The target was a prophage repressor-like protein from Ligilactobacillus ruminis.

Target sequence: MQSKEIYPLGLLKFKTKRDGTVNELTQWLLNFAFSHGIGYTLTGELPPDVPSCAIPARQAIIINTNYEKKEHIPFIIAHEIGHVLNGDSGTCYYSTYAARSKYEAAANRFAIGLIRRYAESKGDSSCSYIKFAETWCIPSDLYENVKEEFNRY

Starting minibinder sequence: SRRRRRRRLRRFFSRLLSPFEAAIASGRSRVKKATVKFTAESADDGTKVSKSYTFDLTGKDLQEQYEEAFDVADEVLDEVPDGRIVEFEGRPE

This is the structural model for those sequences.
Amino acid sequence: MQSKEIYPLGLLKFKTKRDGTVNELTQWLLNFAFSHGIGYTLTGELPPDVPSCAIPARQAIIINTNYEKKEHIPFIIAHEIGHVLNGDSGTCYYSTYAARSKYEAAANRFAIGLIRRYAESKGDSSCSYIKFAETWCIPSDLYENVKEEFNRY
Amino acid sequence: SRRRRRRRLRRFFSRLLSPFEAAIASGRSRVKKATVKFTAESADDGTKVSKSYTFDLTGKDLQEQYEEAFDVADEVLDEVPDGRIVEFEGRPE
Repeated sequence: MQSKEIYPLGLLKFKTKRDGTVNELTQWLLNFAFSHGIGYTLTGELPPDVPSCAIPARQAIIINTNYEKKEHIPFIIAHEIGHVLNGDSGTCYYSTYAARSKYEAAANRFAIGLIRRYAESKGDSSCSYIKFAETWCIPSDLYENVKEEFNRY
Repeated sequence: SRRRRRRRLRRFFSRLLSPFEAAIASGRSRVKKATVKFTAESADDGTKVSKSYTFDLTGKDLQEQYEEAFDVADEVLDEVPDGRIVEFEGRPE
């Protein structure tokens, strides 16, 4: 029986290549949200396949901690923050099936940039977009987007 | 055990509450208050109880406020049989 309890989120193991951990990234992202006036809800009450979402008009994000690919949760947090800061309309649900709208593409781009900023703050200034995406658990279908952001001089 | 559960809970939520402390320490946040809400659910019958705590982030007693917030979380867990925290909300104001 899957657990609805949220407290293990900070104890999840993530693969990292340097001193940074995905747990530390998660804390940093929530701090980023908080410092920008964004409220967050961490809930274990949703089924594993229900997407997280943002409600920009309420300055709020809702994170499904029961998500089946838990290693992607930090990216999803950054993505939902992007929806709020971009001022997107309505309720914005996270999708894993490619960014089909300019709003999803922009939120993905924001998330990649935000996580890259964090990585640089930890001394990880890799030029390899693949190593970055692997280290910080960026969803694999977004590797071309990561490449684009790395080439944006 | 109840004591071990409470230690795990305090460790976990101190990590979730650290963004409030870091934001104030950095001086980059204009947030003066934050409200947290803990929701516990009984594993026995699904009964839910929620309680909130509001931080005064301009105060000098943040560690004491953390202990008070943990007391609220403990109260929520004690009000339902075999309770566990199933939801947490942090809202800057």

All structures and binding effects described here were predicted by computation rather than measured.

## Variant 1

Compared with the starting binder, Phe12Trp/Ala34Gln/Val86Asn was predicted to bind far worse. Binder Phe12, in the first helix, had rested against target Pro8 and Leu9, and Ala34, in the first strand, against target Phe34. Val86, in the third strand, had touched target Lys4 and Glu45 and shared a backbone hydrogen bond with Gly44. No reliable complex emerged, so crowding by the larger residues could not be separated from added polarity.

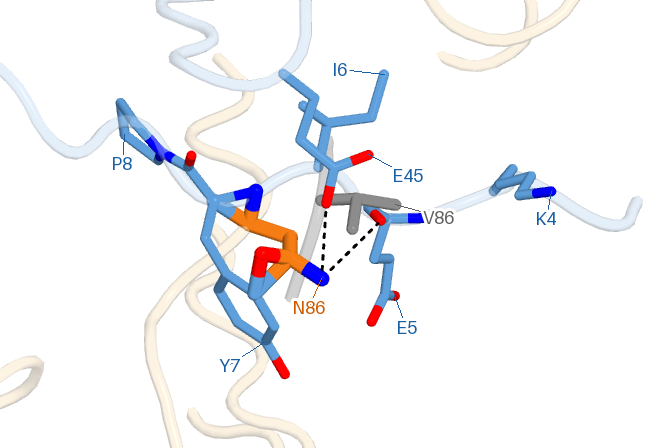
Val86Asn near target Lys4 and Glu45, with the old side chain gray, the new one orange and target residues blue. The close-ups each come from a single predicted structure, whose polar contacts are dashed; some don't hold up in repeat predictions, and the text doesn't count them.

## Variant 2

Upon Ser18Arg/Glu89Thr, the modelled complex formed more readily. In the third strand, Glu89 had only grazed target Tyr40 and Thr41, whereas Thr89 hydrogen-bonded to Thr41. Threonine suits strands and offers a short-range hydroxyl, which may have helped, though neither edit was tested alone. Loop position 18 made no lasting contact either way, and binder Pro19 left target Asn31. Both edits were carried forward.

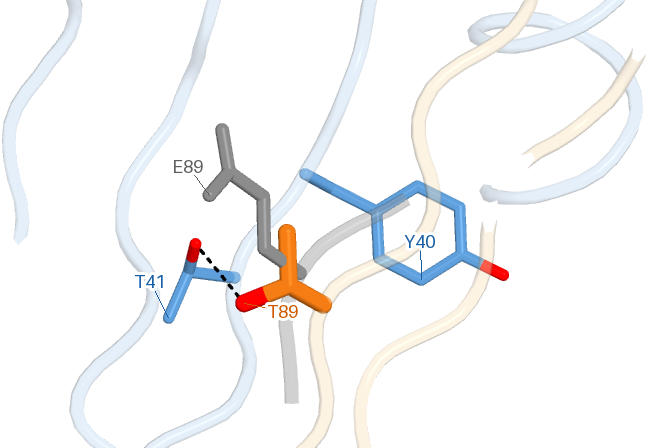
Glu89Thr beside target Tyr40 and Thr41.

## Variant 3

By the model's reckoning, Pro19Ala/Ala23Asn was a much weaker binder than the best design so far. Neither original residue had held the target steadily. Ala19 now brushed target Asn31, Asn23 in the second helix met target Ser35, and binder Arg5 gained a salt bridge to target Glu5. These added contacts did not explain the decline.

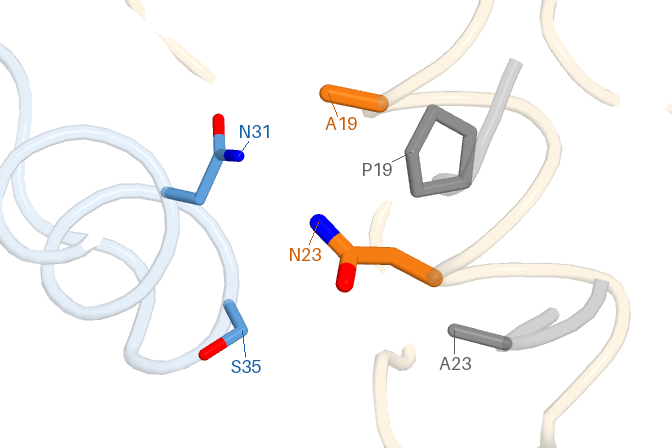
Pro19Ala and Ala23Asn near target Asn31 and Ser35, with the old binder overlaid on the new pose.

## Variant 4

Phe12Arg/Lys48Tyr/Arg84Lys, placed in the best design so far, seemed highly unfavorable to predicted binding. Binder Phe12 had lightly touched target Gln27 and Tyr40, while Arg84 had no stable partner. Lys48, in the second strand, had formed a salt bridge with target Glu45, which neutral tyrosine cannot do. That loss may have contributed, but the variant yielded no dependable structure to examine.

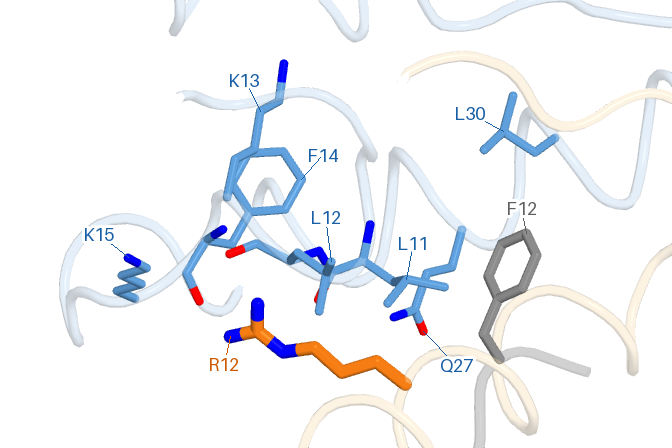
Phe12Arg near target Gln27 and Leu30, with the variant overlaid on the earlier pose.

## Variant 5

Built from the best design so far, Phe12Leu/Arg84Ile/Val86Leu was computed to be much the weaker binder. Again, no trustworthy pose was found. Val86 had lain against target Glu45 while its backbone bonded to target Gly44. Leucine favors strands less than valine does and might have disturbed this pairing, although the edits at 12 and 84 could equally have been responsible.

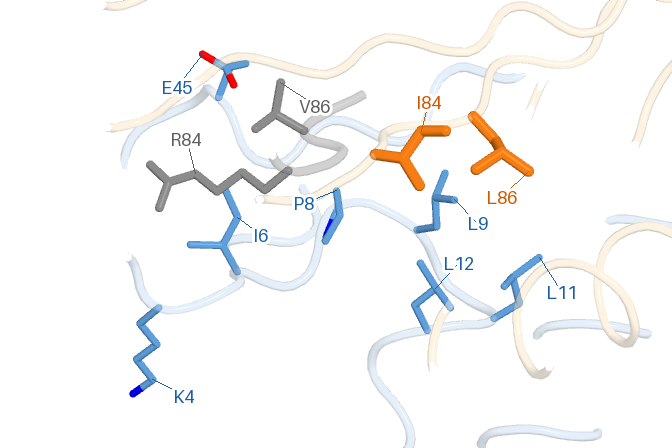
Arg84Ile and Val86Leu near target Lys4, Ile6 and Glu45, with the variant overlaid on the earlier pose.

## Variant 6

Ala23Asn/Ser29Val/Arg84Asn had a roughly neutral influence on predicted binding. None of the replaced residues had made steady contact. Asn84 now leaned on target Glu5, Asn23 skimmed target Ser35, and loop residue Val29 stayed clear. Binder Pro19 and Phe88 picked up target Asn31 and Ile6, respectively, while binder Leu16 lost target Phe34. Gains and losses may have cancelled, and the edits were not kept.

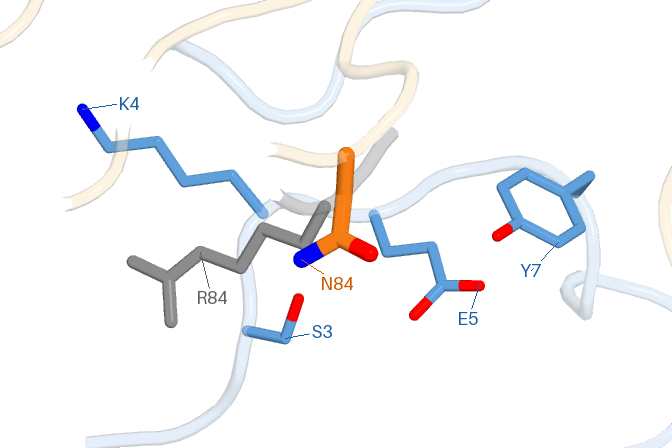
Arg84Asn beside target Lys4 and Glu5.

## Variant 7

Against the best design so far, Phe88Asn was predicted to be far worse. Phe88 had packed against target Tyr40 and paired its backbone with target Leu42, and without it no credible complex formed. Asparagine retains those backbone groups but is small, polar and a poor strand former. The pairing therefore probably needed the support of a large nonpolar side chain.

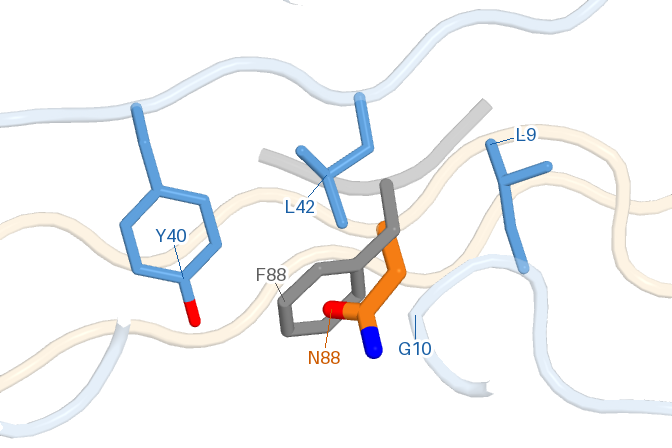
Phe88Asn near target Leu9, Tyr40 and Leu42.

## Variant 8

With Pro19Ala alone, the modelled complex formed much less readily. Ala19 reached target Asn31, where proline had made no steady contact, but the binder shifted, and its Ala23 replaced Phe20 against target Ser35. Because proline restricts the backbone, its value may have lain in shaping this loop. This edit could also have accounted for variant 3.

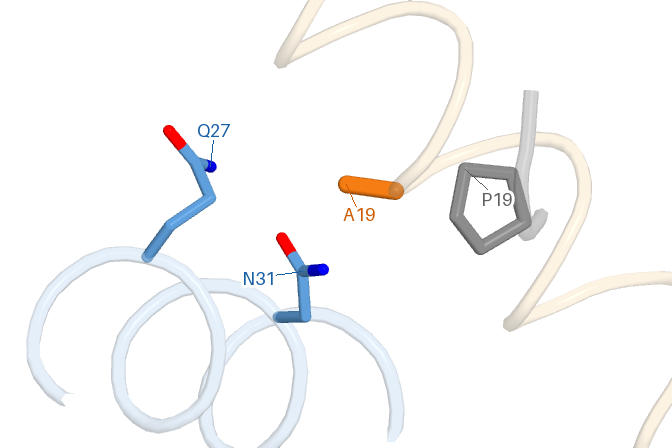
Pro19Ala near target Gln27 and Asn31, with the old binder overlaid on the new pose.

## Variant 9

The model judged Phe12Tyr/Ile85Val/Phe88His a far weaker binder than the best design so far, and could not place it convincingly. The edits added a hydroxyl at 12, shortened the side chain that had touched target Pro8, and put a smaller, polar ring where Phe88 had met target Tyr40. The result agreed with a nonpolar preference at 88 without isolating it.

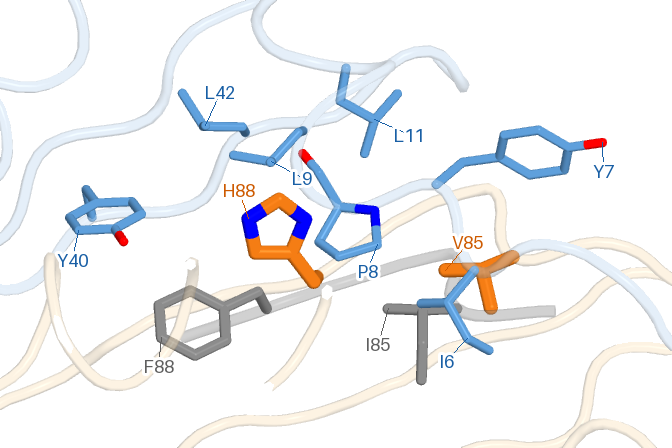
Ile85Val and Phe88His near target Ile6, Pro8, Tyr40 and Leu42.

## Variant 10

On its own, Arg84Asn appeared strongly unfavorable to computed binding. Asn84 settled against target Glu5, where arginine had lacked a lasting contact, and binder Pro19 regained target Asn31. Nothing here explained the drop. Since variant 6 had tolerated the same edit, its effect apparently depended on the surrounding sequence.

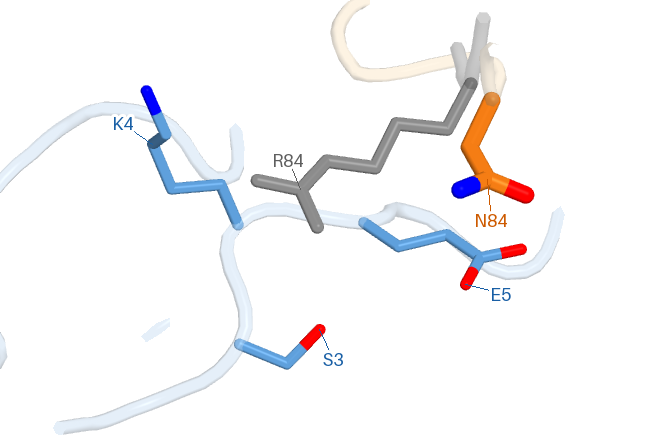
Arg84Asn beside target Ser3, Lys4 and Glu5.

## Variant 11

Phe20Pro/Gln65Glu/Gly90Ala, built from the best design so far, was predicted to be the stronger binder. Phe20 had lain on target Phe34 and Ser35, whereas in the shifted pose Pro20 met target Trp28, Asn31 and Phe32. The backbones of binder Leu17 and Arg18 now hydrogen-bonded to target Asn31, and binder Val31 replaced Leu16 against target Phe34.

Ala90 preserved glycine's backbone bond to target Tyr40 and added packing against it, while Glu65, in the third helix, made no steady contact. A stiffer loop and the extra methyl group were both plausible contributors, but neither was isolated. All three edits were carried forward.

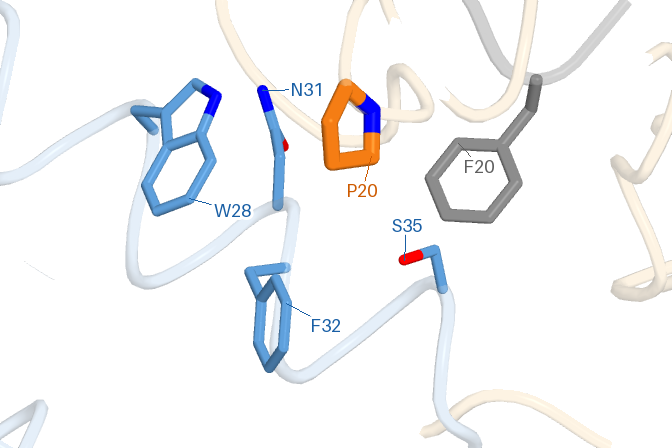
Phe20Pro near target Trp28, Asn31 and Phe32, with the old binder overlaid on the new pose.

## Variant 12

Leu77Ala, in the binder's third helix, favored predicted binding. Neither residue had a steady target contact, yet the pose changed. Binder Phe12 gained target Thr26, Phe13 reached target Ile6, and Glu41 formed a salt bridge with target Lys4. The smaller side chain may have let the binder's fold settle differently, an indirect effect. The edit was kept.

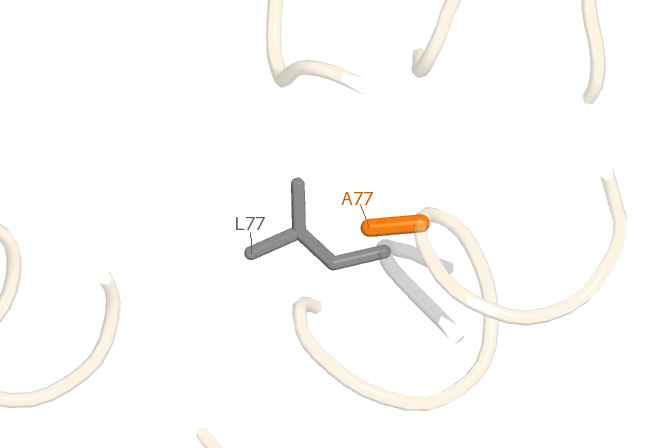
Leu77Ala, with no target residue close enough to draw.

## Variant 13

Relative to the best design so far, Ala23Asn/Ala43Glu was computed to be far worse. Neither position 23 nor loop position 43 engaged the target, before or after. The binder nevertheless moved, and its Phe12, Phe13 and Arg15 lost their links to target Thr26, Ile6 and Asn31, respectively. Displacement of the first helix was a possible cause.

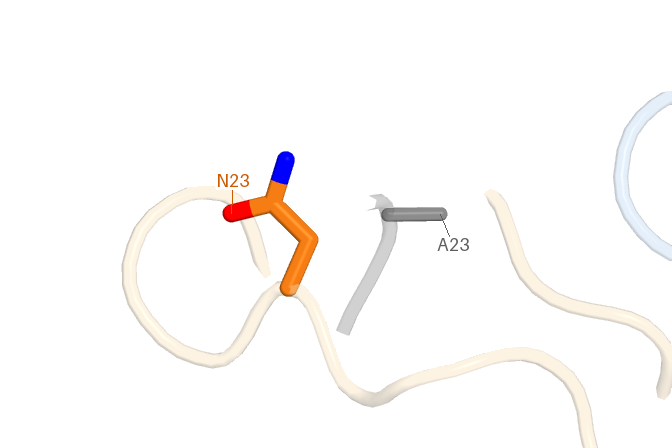
Ala23Asn, with the old binder overlaid on the new pose and no target residue close enough to draw.

## Variant 14

Upon Arg28Lys, the predicted complex formed far less readily. Arg28, in a loop, had just reached target His36, while lysine held no contact. In the altered pose, binder Arg15 gained a hydrogen bond to target Gln27, but the contacts acquired in variant 12 disappeared. Charge was conserved, so arginine's longer reach or broader hydrogen-bonding group may have mattered.

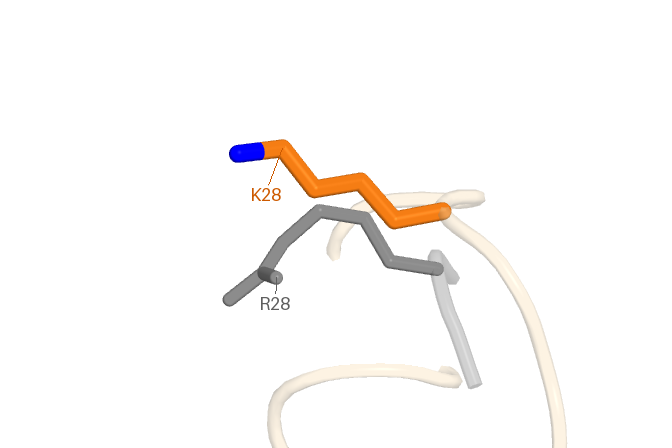
Arg28Lys, with the old binder overlaid on the new pose and no target residue close enough to draw.

## Variant 15

According to the model, Pro19Ala/Arg84Asn bound much more weakly than the best design so far. Position 19 lost its faint touch on target Ser35, and position 84 still grazed target Glu5. Binder Ala90 gained target Phe34, but the first helix lost the same links as in variant 13. This again fitted a structural role for Pro19, although either edit could have contributed.

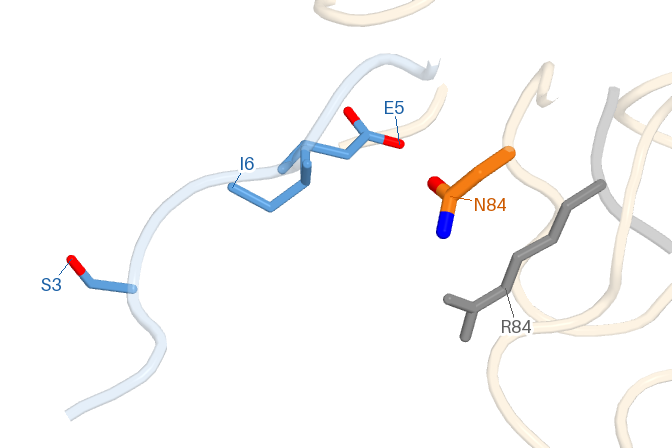
Arg84Asn near target Ser3, Glu5 and Ile6.

## Variant 16

Arg15Ser/Pro20Phe seemed very unfavorable to modelled binding in the best design so far. Arg15 had packed against target Gln27 and made a backbone hydrogen bond to target Asn31, while the short serine merely brushed Gln27. Pro20 had by now only skimmed target Trp28 and Ser35, and the restored phenylalanine returned to target Phe34.

As the pose shifted, binder Arg8 and Ile85 gained packing on target Glu5 and Pro8, but Phe12, Phe13 and Leu17 lost target Thr26, Ile6 and Asn31. Either edit could have unseated the helix and its following loop.

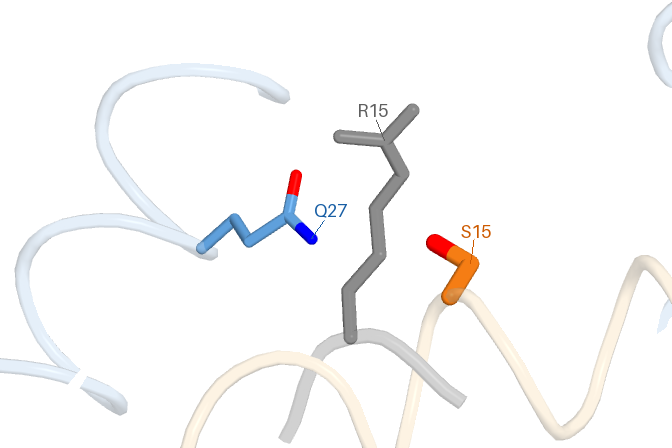
Arg15Ser beside target Gln27.

## Variant 17

Made from the best design so far, Phe12Glu/Arg15Glu/Arg84Asn was predicted to be the weaker binder. Phe12 had nestled among target Leu9, Thr26, Gln27 and Leu42. Glu12 instead touched target Tyr7 and Leu9, hydrogen-bonding to the latter's backbone. Glu15 kept target Gln27 but lost Asn31, and Asn84 bonded to the backbone of target Glu5.

In the new pose, binder Leu16 gained target Leu9 and Asn31, and Asp78 paired with target Lys4. However, binder Arg8 lost its salt bridge to target Glu5, and Phe13 and Leu17 lost target Ile6 and Asn31. A carboxylate probably suited the partly nonpolar site poorly, though the edits were not separated.

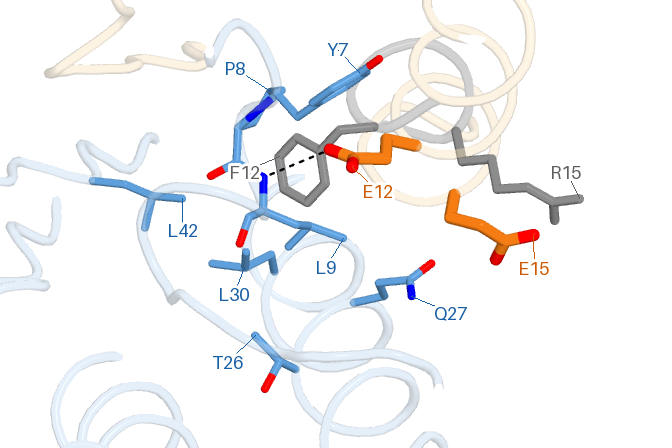
Phe12Glu and Arg15Glu near target Tyr7, Leu9, Gln27 and Leu42.

## What the predictions favored

The best design overall was variant 12, carrying Ser18Arg/Phe20Pro/Gln65Glu/Leu77Ala/Glu89Thr/Gly90Ala. It was predicted to bind far better than the starting design, with a confidently modelled interface.

Final sequence: SRRRRRRRLRRFFSRLLRPPEAAIASGRSRVKKATVKFTAESADDGTKVSKSYTFDLTGKDLQEEYEEAFDVADEVADEVPDGRIVEFTARPE

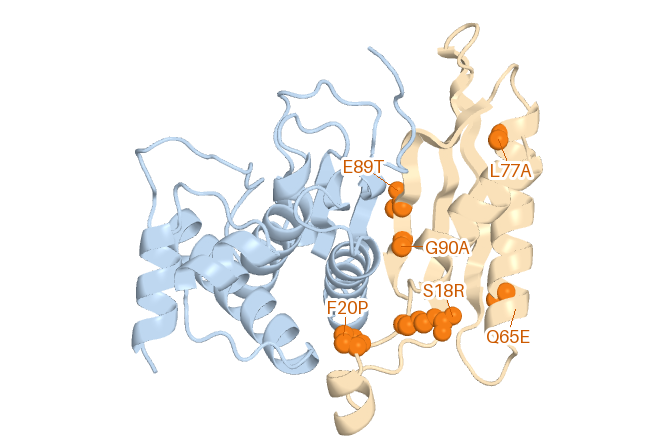
The final complex, with the target pale blue, the binder pale orange and side chains that differ from the start as orange spheres.

The predictions favored a binder strand paired with the target's backbone, through Ile85 to target Ile6, Val86 to Gly44, Phe88 to Leu42 and Ala90 to Tyr40. The clearest side-chain preference was for a large nonpolar residue at 88, against target Ile6, Tyr40 and Leu42. A short hydrogen-bonding residue at 89 and a small nonpolar one at 90 accompanied predicted gains.

The binder's first helix supplied aromatic packing through Phe12 and Phe13, and the backbones of Arg15, Leu17 and Arg18 held target Asn31. Nonpolar binder residues Leu17, Val31, Ala34, Leu57 and Pro92 surrounded target Phe34. Complementary charges completed the interface, with binder Arg8, Glu41 and Lys48 facing target Glu5, Lys4 and Glu45, respectively.

The modelled results also favored prolines at 19 and probably 20, arginine at 28 and alanine at 77, despite their sparse target contacts. They argued against a polar residue at 88, alanine at 19, lysine at 28 and, in most backgrounds, asparagine at 84. Every variant that replaced Phe12 or Val86 also fared worse in prediction, although always alongside other edits.